Mutating a helical minibinder against a marmot immunoglobulin domain

The target is an immunoglobulin domain-containing protein from Marmota monax, and the sequence used may be just one domain of it.

Target sequence: MLLQASAEEVLEGESLFLRCHGWRNWKIKKVIYYKDDMALKYSYKNQVFSITNASLNDSGSYFCKGLLQKQPCVSEPLRITVIKGELVREKEIVHSRERREDI

Starting minibinder sequence: SRRRKRRLAAIVDKLTLIALKRIKQEKKDAKREYKILRRRVMEAYAKAKSGEEKQIYRSLLRQIKNSKKMELKELKQLKRRVKRIHRILHRIIA

Predicted complex (target, then binder):
Amino acid sequence: MLLQASAEEVLEGESLFLRCHGWRNWKIKKVIYYKDDMALKYSYKNQVFSITNASLNDSGSYFCKGLLQKQPCVSEPLRITVIKGELVREKEIVHSRERREDI
Amino acid sequence: SRRRKRRLAAIVDKLTLIALKRIKQEKKDAKREYKILRRRVMEAYAKAKSGEEKQIYRSLLRQIKNSKKMELKELKQLKRRVKRIHRILHRIIA
């Protein structure tokens, strides 16, 4: 069972999308999303966990727990880093650009 | 044919029994699963160091309780539908 993220590095003010993903797309139910061992969100049908307007405080180690085929499962942790948009934007202008958010 | 009707009725009865047994097992599984979920959040609540963390865990416990109520209600409604379909199919076969 894996935690999938729209990106591992997210610009401040942008949205971060997280989803607990099961083996071979098996359904996961009764999911709790965690950041730094603190539970943040419960989702009965494993809906995408969205963090809109990400702040620097949203940086951390994320994982999920849920029921995969009625069996308790835990994902490996995934590090998410929120970066100041002005700093990242300036670097991207100097190098290049064409970047899109993954979902 | 009378023989065909008896065979269809037996099949409908067997399928209905299978569906009702699955719903009963789903109800039993759901109660066990919610017990595990509640225990996990209660353990985290006991370790929480701030009032803000405790408020988040209280909210999660409420969400889990409401999720349990909703799921058990859906299973009860599904059981009622299975029984209704069984009666309708018997009327059609008769």
């Amino acid at each position: 069972m894996l935690l999938q993220a729209s990106a591992e590095e997210v610009l401040e003010g942008e949205s971060l999308f997280l989803r607990c993903h099961g083996w071979r797309n098996w359904k996961i139910k009764k999911v709790i999303y965690y950041k730094d061992d603190m539970a943040l969100k419960y989702s009965y049908k494993n809906q995408v966990f969205s963090i809109t307007n990400a702040s620097l405080n949203d940086s951390g180690s994320y994982f999920c727990k849920g029921l995969l085929q009625k069996q308790p499962c835990v994902s490996e942790p995934l590090r998410i880093t929120v970066i100041k948009g002005e700093l990242v934007r300036e670097k991207e202008i100097v190098h290049s650009r064409e970047r899109r958010e993954d979902i | 044919s009378r023989r065909r009707k008896r065979r269809l009725a037996a099949i409908v009865d067997k399928l209905t029994l299978i569906a009702l047994k699955r719903i009963k097992q789903e109800k039993k599984d759901a109660k066990r699963e919610y017990k595990i979920l509640r225990r996990r959040v209660m353990e985290a609540y006991a370790k929480a160091k701030s009032g803000e963390e405790k408020q988040i865990y209280r909210s999660l416990l409420r969400q889990i309780k409401n999720s349990k109520k909703m799921e058990l209600k859906e299973l009860k409604q599904l059981k009622r539908r299975v029984k209704r379909i069984h009666r309708i199919l018997h009327r059609i076969i008769a």

Nothing here was measured, as every structure and every effect on binding comes from computer prediction.

The first variant makes the mutation E26->D in helix 1 of the binder, and it is predicted to weaken binding relative to the starting design, our initial reference. Both acids form a salt bridge with K70, in a target loop, but aspartate is one carbon shorter. Elsewhere, binder E33 loses contact with target L67 and binder Y57 with target A39, while binder I56 picks up target L40. Keeping the bridge with a shorter side chain may shift the whole binder. The reference stays as it is.

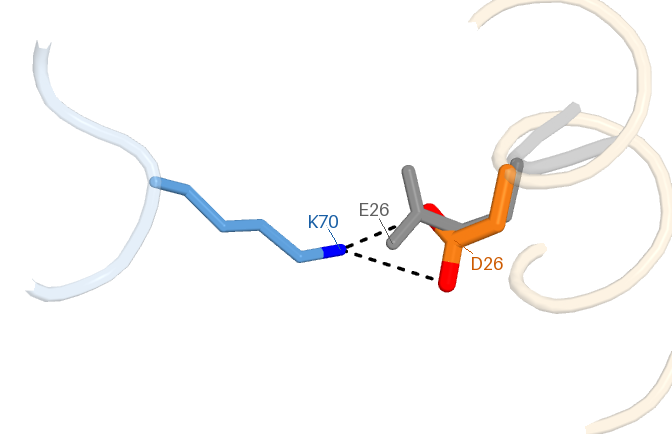
E26->D beside target K70, with the old binder laid onto the new pose, the old side chain in gray, the new one in orange and the target in blue. These views use one predicted model apiece and draw its polar contacts as dashes; the text counts only contacts that most of the models share.

Pairing A30->F in helix 1 with E53->L in helix 2 gives a variant that ranks far worse than the reference. Binder A30 only grazes target K30, and binder E53 rests against target M38. The variant has no reliable placement on the target, so its contacts cannot be read. Phenylalanine may be too bulky, or leucine may serve less well than glutamate, but the two effects cannot be separated. Neither mutation is kept.

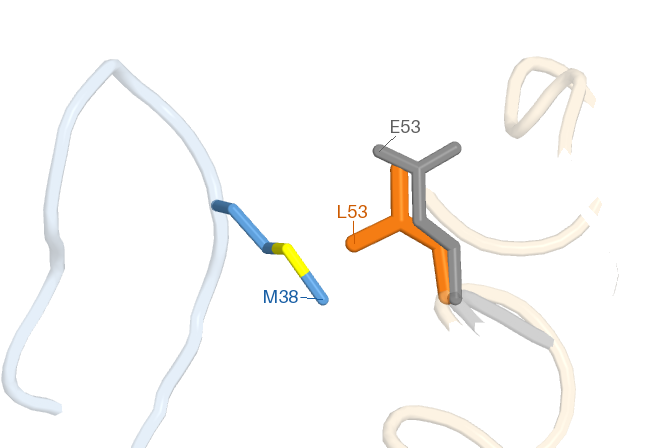
E53->L near target M38, with the variant laid onto the earlier design's pose.

Two helix 2 mutations, I64->L and S67->N, are together expected to reduce affinity sharply. In the reference, both binder residues lie against Y42 on a target strand, and S67 also hydrogen bonds to it. Leucine branches at a different carbon from isoleucine, and asparagine is longer than serine. With both in place the binder finds no dependable pose, which suggests a close fit around Y42, though either mutation could be responsible. Both are dropped.

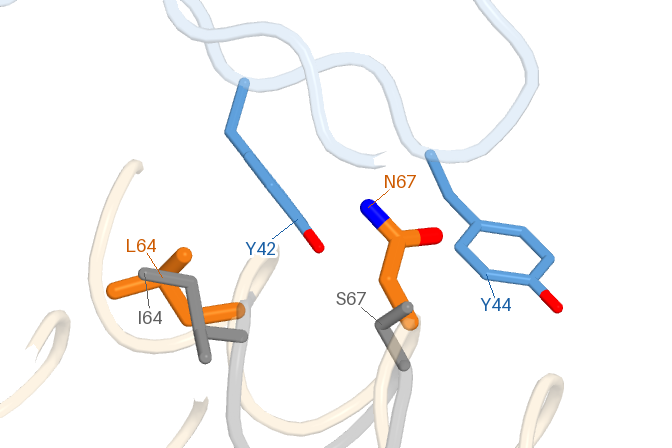
I64->L and S67->N with target Y42 and Y44.

A variant carrying K27->R in helix 1 and I56->L in helix 2 scores above the reference. Binder residue 27 makes no lasting contact with the target as either lysine or arginine. At 56, isoleucine leans on target M38, whereas leucine meets L40 on the same stretch of strand. Binder Y57 also gives up its hydrogen bond to the backbone of target A39. The new leucine contact is a plausible source of the gain, but neither mutation is tested alone. This variant becomes the reference.

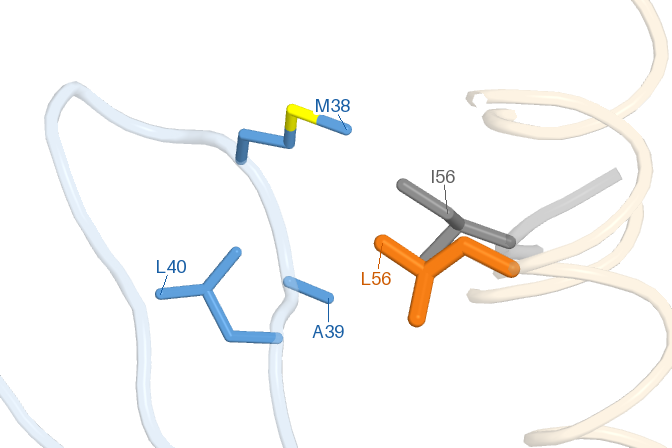
I56->L beside target M38, A39 and L40.

On its own, E71->D in helix 2 is predicted to weaken binding greatly. Binder E71 reaches two target loop residues, forming a salt bridge with K30 and both hydrogen bonding to and lying against Y44. Aspartate has the same charge, yet the variant cannot be placed with any confidence. The likely lesson is that length matters as well as charge here, since a shorter acid may fall short of both partners. E71 stays.

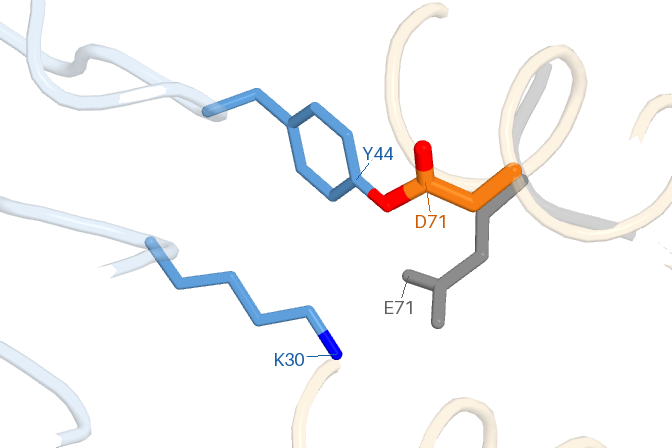
E71->D near target K30 and Y44, with the variant laid onto the earlier design's pose.

With Y57->H in helix 2, the binder ranks far better than the reference. The tyrosine sits against target A39. Histidine instead contacts target M38 and restores the hydrogen bond to the A39 backbone, while binder R40 gains contact with target K65. Backbone groups along a strand can offer hydrogen bonds to a well-placed side chain, and the smaller ring probably makes this one while fitting comfortably beside M38. The bond alone is unlikely to explain everything, because tyrosine also makes it in the starting design. H57 joins R27 and L56 in the new reference.

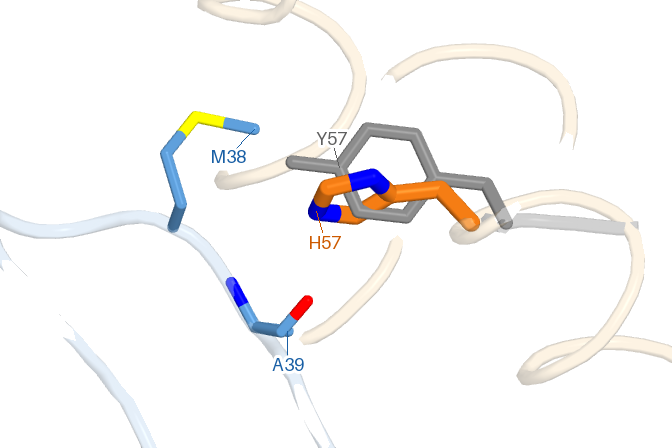
Y57->H beside target M38 and A39.

The mutation V41->I in helix 1 leaves predicted affinity about the same. Binder V41 just brushes I32 on a target strand, and the extra carbon of isoleucine turns that into proper hydrophobic contact. There seems to be room for the larger residue, but a new contact does not guarantee a better design. The reference keeps valine.

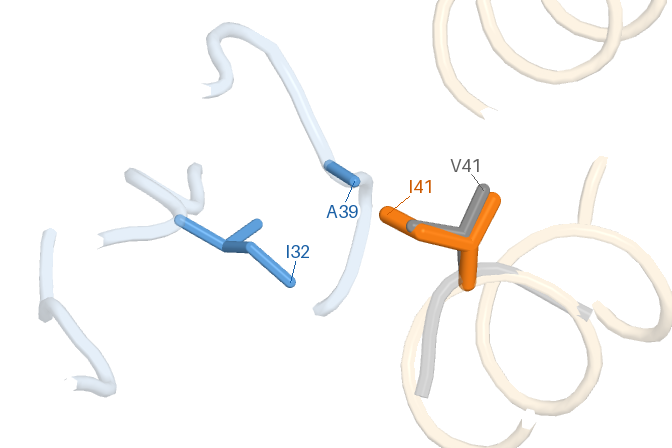
V41->I with target I32 and A39.

Combining A48->I, in the binder's loop, with L60->F in helix 2 is expected to reduce affinity severely. Binder A48 hardly reaches target M38, whereas binder L60 sits across three consecutive target strand residues, A39, L40 and K41. No trustworthy pose emerges for the variant. A rigid aromatic ring may not fit where leucine already lies close to the strand, although the added bulk at 48 could also be at fault. The pair is discarded.

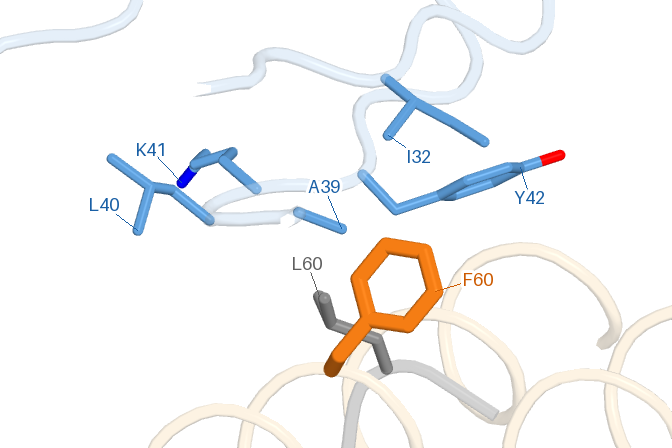
L60->F among target I32, A39, L40, K41 and Y42.

The variant with A30->S and E33->F, both in helix 1, scores far below the reference. Binder A30 makes only marginal contact with target K30, but binder E33 forms a salt bridge with that lysine and also touches target L67. Phenylalanine cannot pair with a charge, and the variant has no well-defined position on the target. Loss of the bridge is a reasonable suspect, with the caveat that serine, which favors helices less than alanine, arrives at the same time. Neither goes forward.

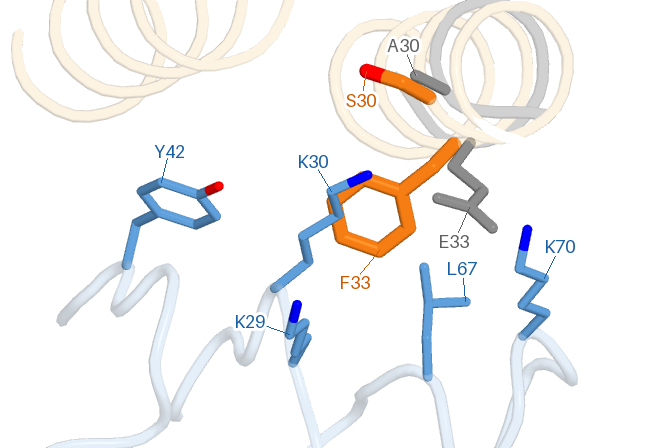
A30->S and E33->F near target K30, L67 and K70, with the variant laid onto the earlier design's pose.

Back in helix 2, H57->W is predicted to weaken binding by a wide margin. The histidine it replaces contacts target M38 and hydrogen bonds to the A39 backbone. Tryptophan also has a ring NH to offer, but it is much larger, and the binder no longer docks convincingly. Histidine, tyrosine and tryptophan rank in that order at this position, which points to limited space beside the strand. H57 is retained.

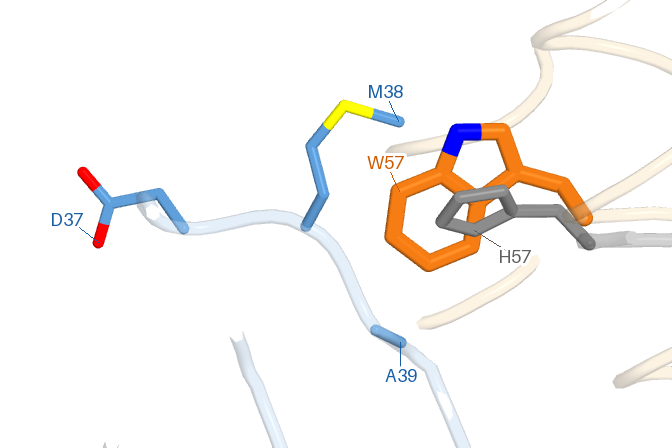
H57->W beside target D37, M38 and A39.

Together, the helix 1 mutations E26->P and R40->S rank about level with the reference. Proline gives up the salt bridge to target K70. Binder R40 lies on target I32 and K65, which puts two positive charges close together, whereas serine hydrogen bonds to target Y34 and K65. In addition, binder V41 meets target I32, binder K47 forms a salt bridge with target D37, and binder E71 slips off the Y44 ring. Gains and losses may cancel, but the bridge from E26 appears dispensable, at least in this combination. The reference is unchanged.

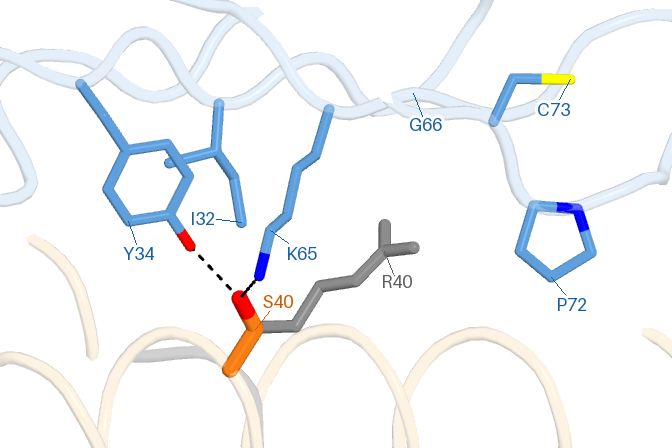
R40->S with target I32, Y34, K65 and G66.

Another helix 1 pair, Y34->W and R40->Y, is expected to have little effect on affinity. Binder Y34 touches target K30, and tryptophan extends that contact to target Y42 and Y44. Tyrosine at 40 keeps arginine's contacts with target I32 and K65 without the clash of charges. Both changes look helpful, so the contacts do not explain the flat result. Neither is adopted.

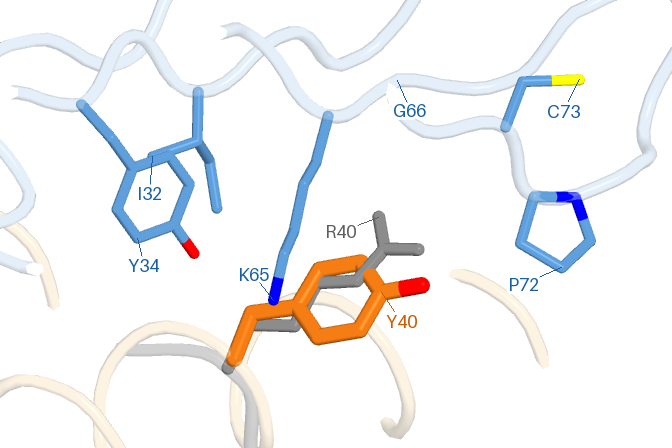
R40->Y with target I32, Y34, K65 and G66.

Introducing A30->E in helix 1 produces a variant that scores about the same as the reference. Where alanine scarcely meets target K30, glutamate forms a salt bridge with it. Binder R40 also gains a hydrogen bond to the backbone of target G66, and binder E71 regains one to target Y44. However, binder Y34 leaves target K30, and binder S67 loses both its hydrogen bond and its packing with target Y42. Since binder E33 and E71 already pair with K30, another acid may add little while displacing neighbors. Alanine remains.

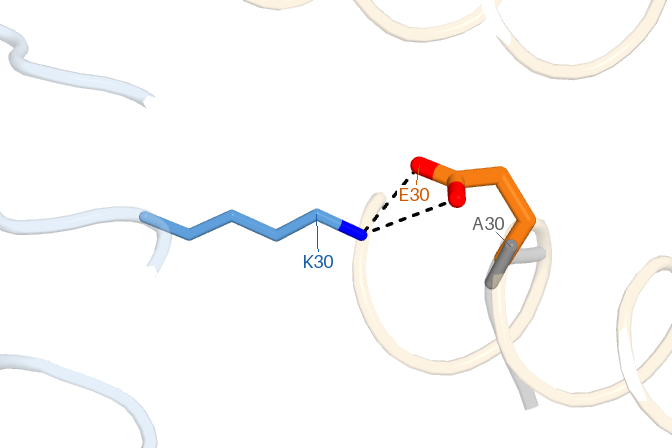
A30->E beside target K30.

The single mutation R40->W in helix 1 is predicted to strengthen binding. Tryptophan keeps the contacts with target I32 and K65, removes the positive charge next to that lysine, and spreads onto target G66 and P72. Glycine has no side chain, so it leaves room for a flat ring to lie against the strand, and proline is a good partner for aromatic rings. Serine and tyrosine also remove the charge without a net gain, although each comes with a second mutation. The wider coverage is therefore the likelier explanation. This variant is the new reference.

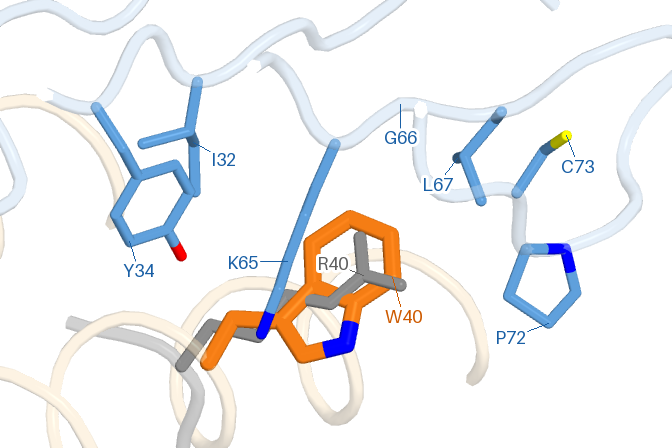
R40->W with target I32, K65, G66 and P72.

For D29->E in helix 1, the ranking is essentially unchanged. Either acid at this binder position forms a salt bridge with target K70. A flexible lysine in a loop can presumably accommodate the extra length, so D29 is left in place.

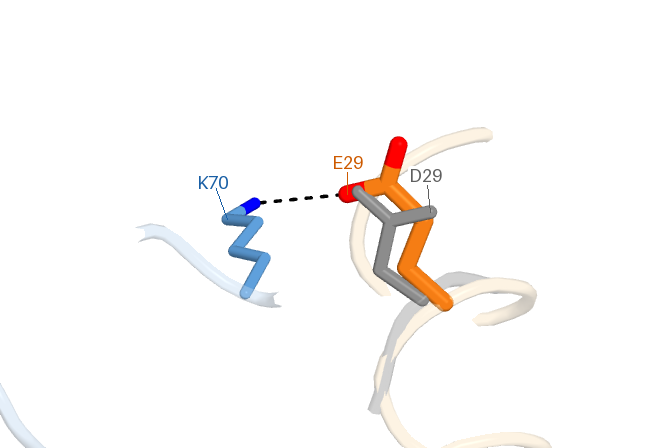
D29->E beside target K70.

In helix 2, L56->Q scores on a par with the reference. Binder L56 makes hydrophobic contact with target L40, while glutamine hydrogen bonds to the backbone of the same residue. One kind of interaction appears to substitute for the other, suggesting that the position need not be hydrophobic. The reference keeps leucine.

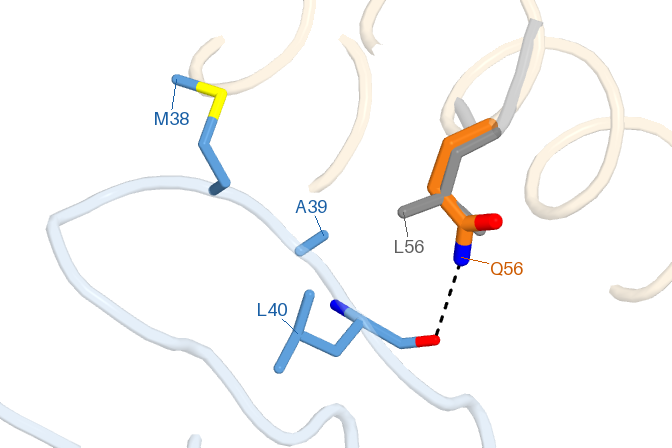
L56->Q beside target M38, A39 and L40.

Making I64->Y and E71->K together in helix 2 is expected to reduce affinity drastically. In the reference, binder I64 rests on target Y42, and binder E71 pairs with target K30 while lying against Y44. The variant yields no credible pose. Lysine would replace an attraction to K30 with repulsion, and tyrosine may crowd Y42. The result agrees with the sensitivity seen for E71->D, but it cannot be assigned to one mutation. Both are rejected.

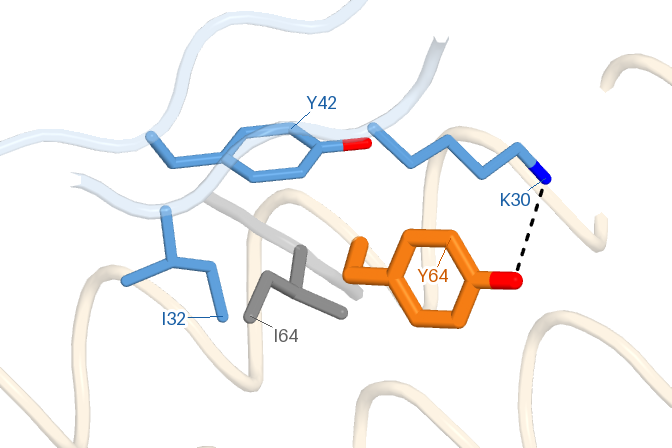
I64->Y with target K30, I32 and Y42.

The best design overall carries K27->R, R40->W, I56->L and Y57->H. It ranks far better than the starting design, and its interface is predicted with confidence.

Final minibinder sequence: SRRRKRRLAAIVDKLTLIALKRIKQERKDAKREYKILRRWVMEAYAKAKSGEEKQLHRSLLRQIKNSKKMELKELKQLKRRVKRIHRILHRIIA

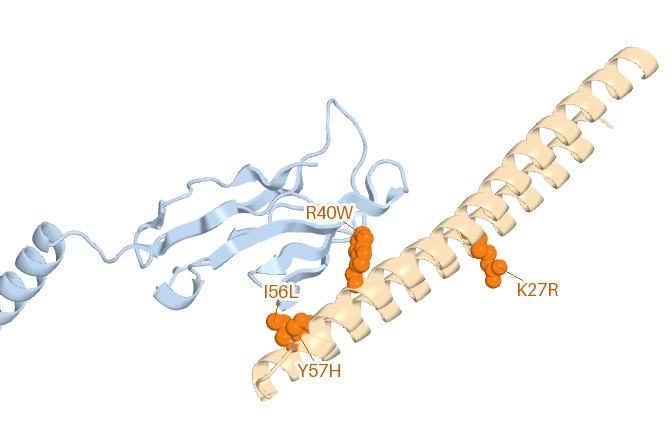
The final complex, with the target in pale blue, the binder in pale orange and the side chains that differ from the start as orange spheres.

Against this target, the predictions favor a binder that covers the strands with closely fitting side chains and meets the loop lysines with acids. In helix 1, that means tryptophan at 40 over target I32, K65, G66 and P72, with binder I36 also on P72 and binder L37 on target K30 and Y42. In helix 2, it means a compact hydrogen-bonding ring, histidine, at 57 beside target M38 and A39, and leucine or glutamine at 56 against target L40. Binder L60 along the strand, and I64 and S67 on target Y42, are best preserved, although the evidence for them comes only from paired mutations.

Target K30 is best served by glutamates at binder 71 and, less certainly, 33, with no evident benefit from another at 30. Near target K70, either acid works at binder 29, while glutamate is preferred over aspartate at 26 even though that bridge may not be essential. The predictions argue against shortening E71 or E26 and against large rings at 57. More tentatively, they also argue against a positive charge at 71 and aromatic replacements at 30, 33, 60 or 64.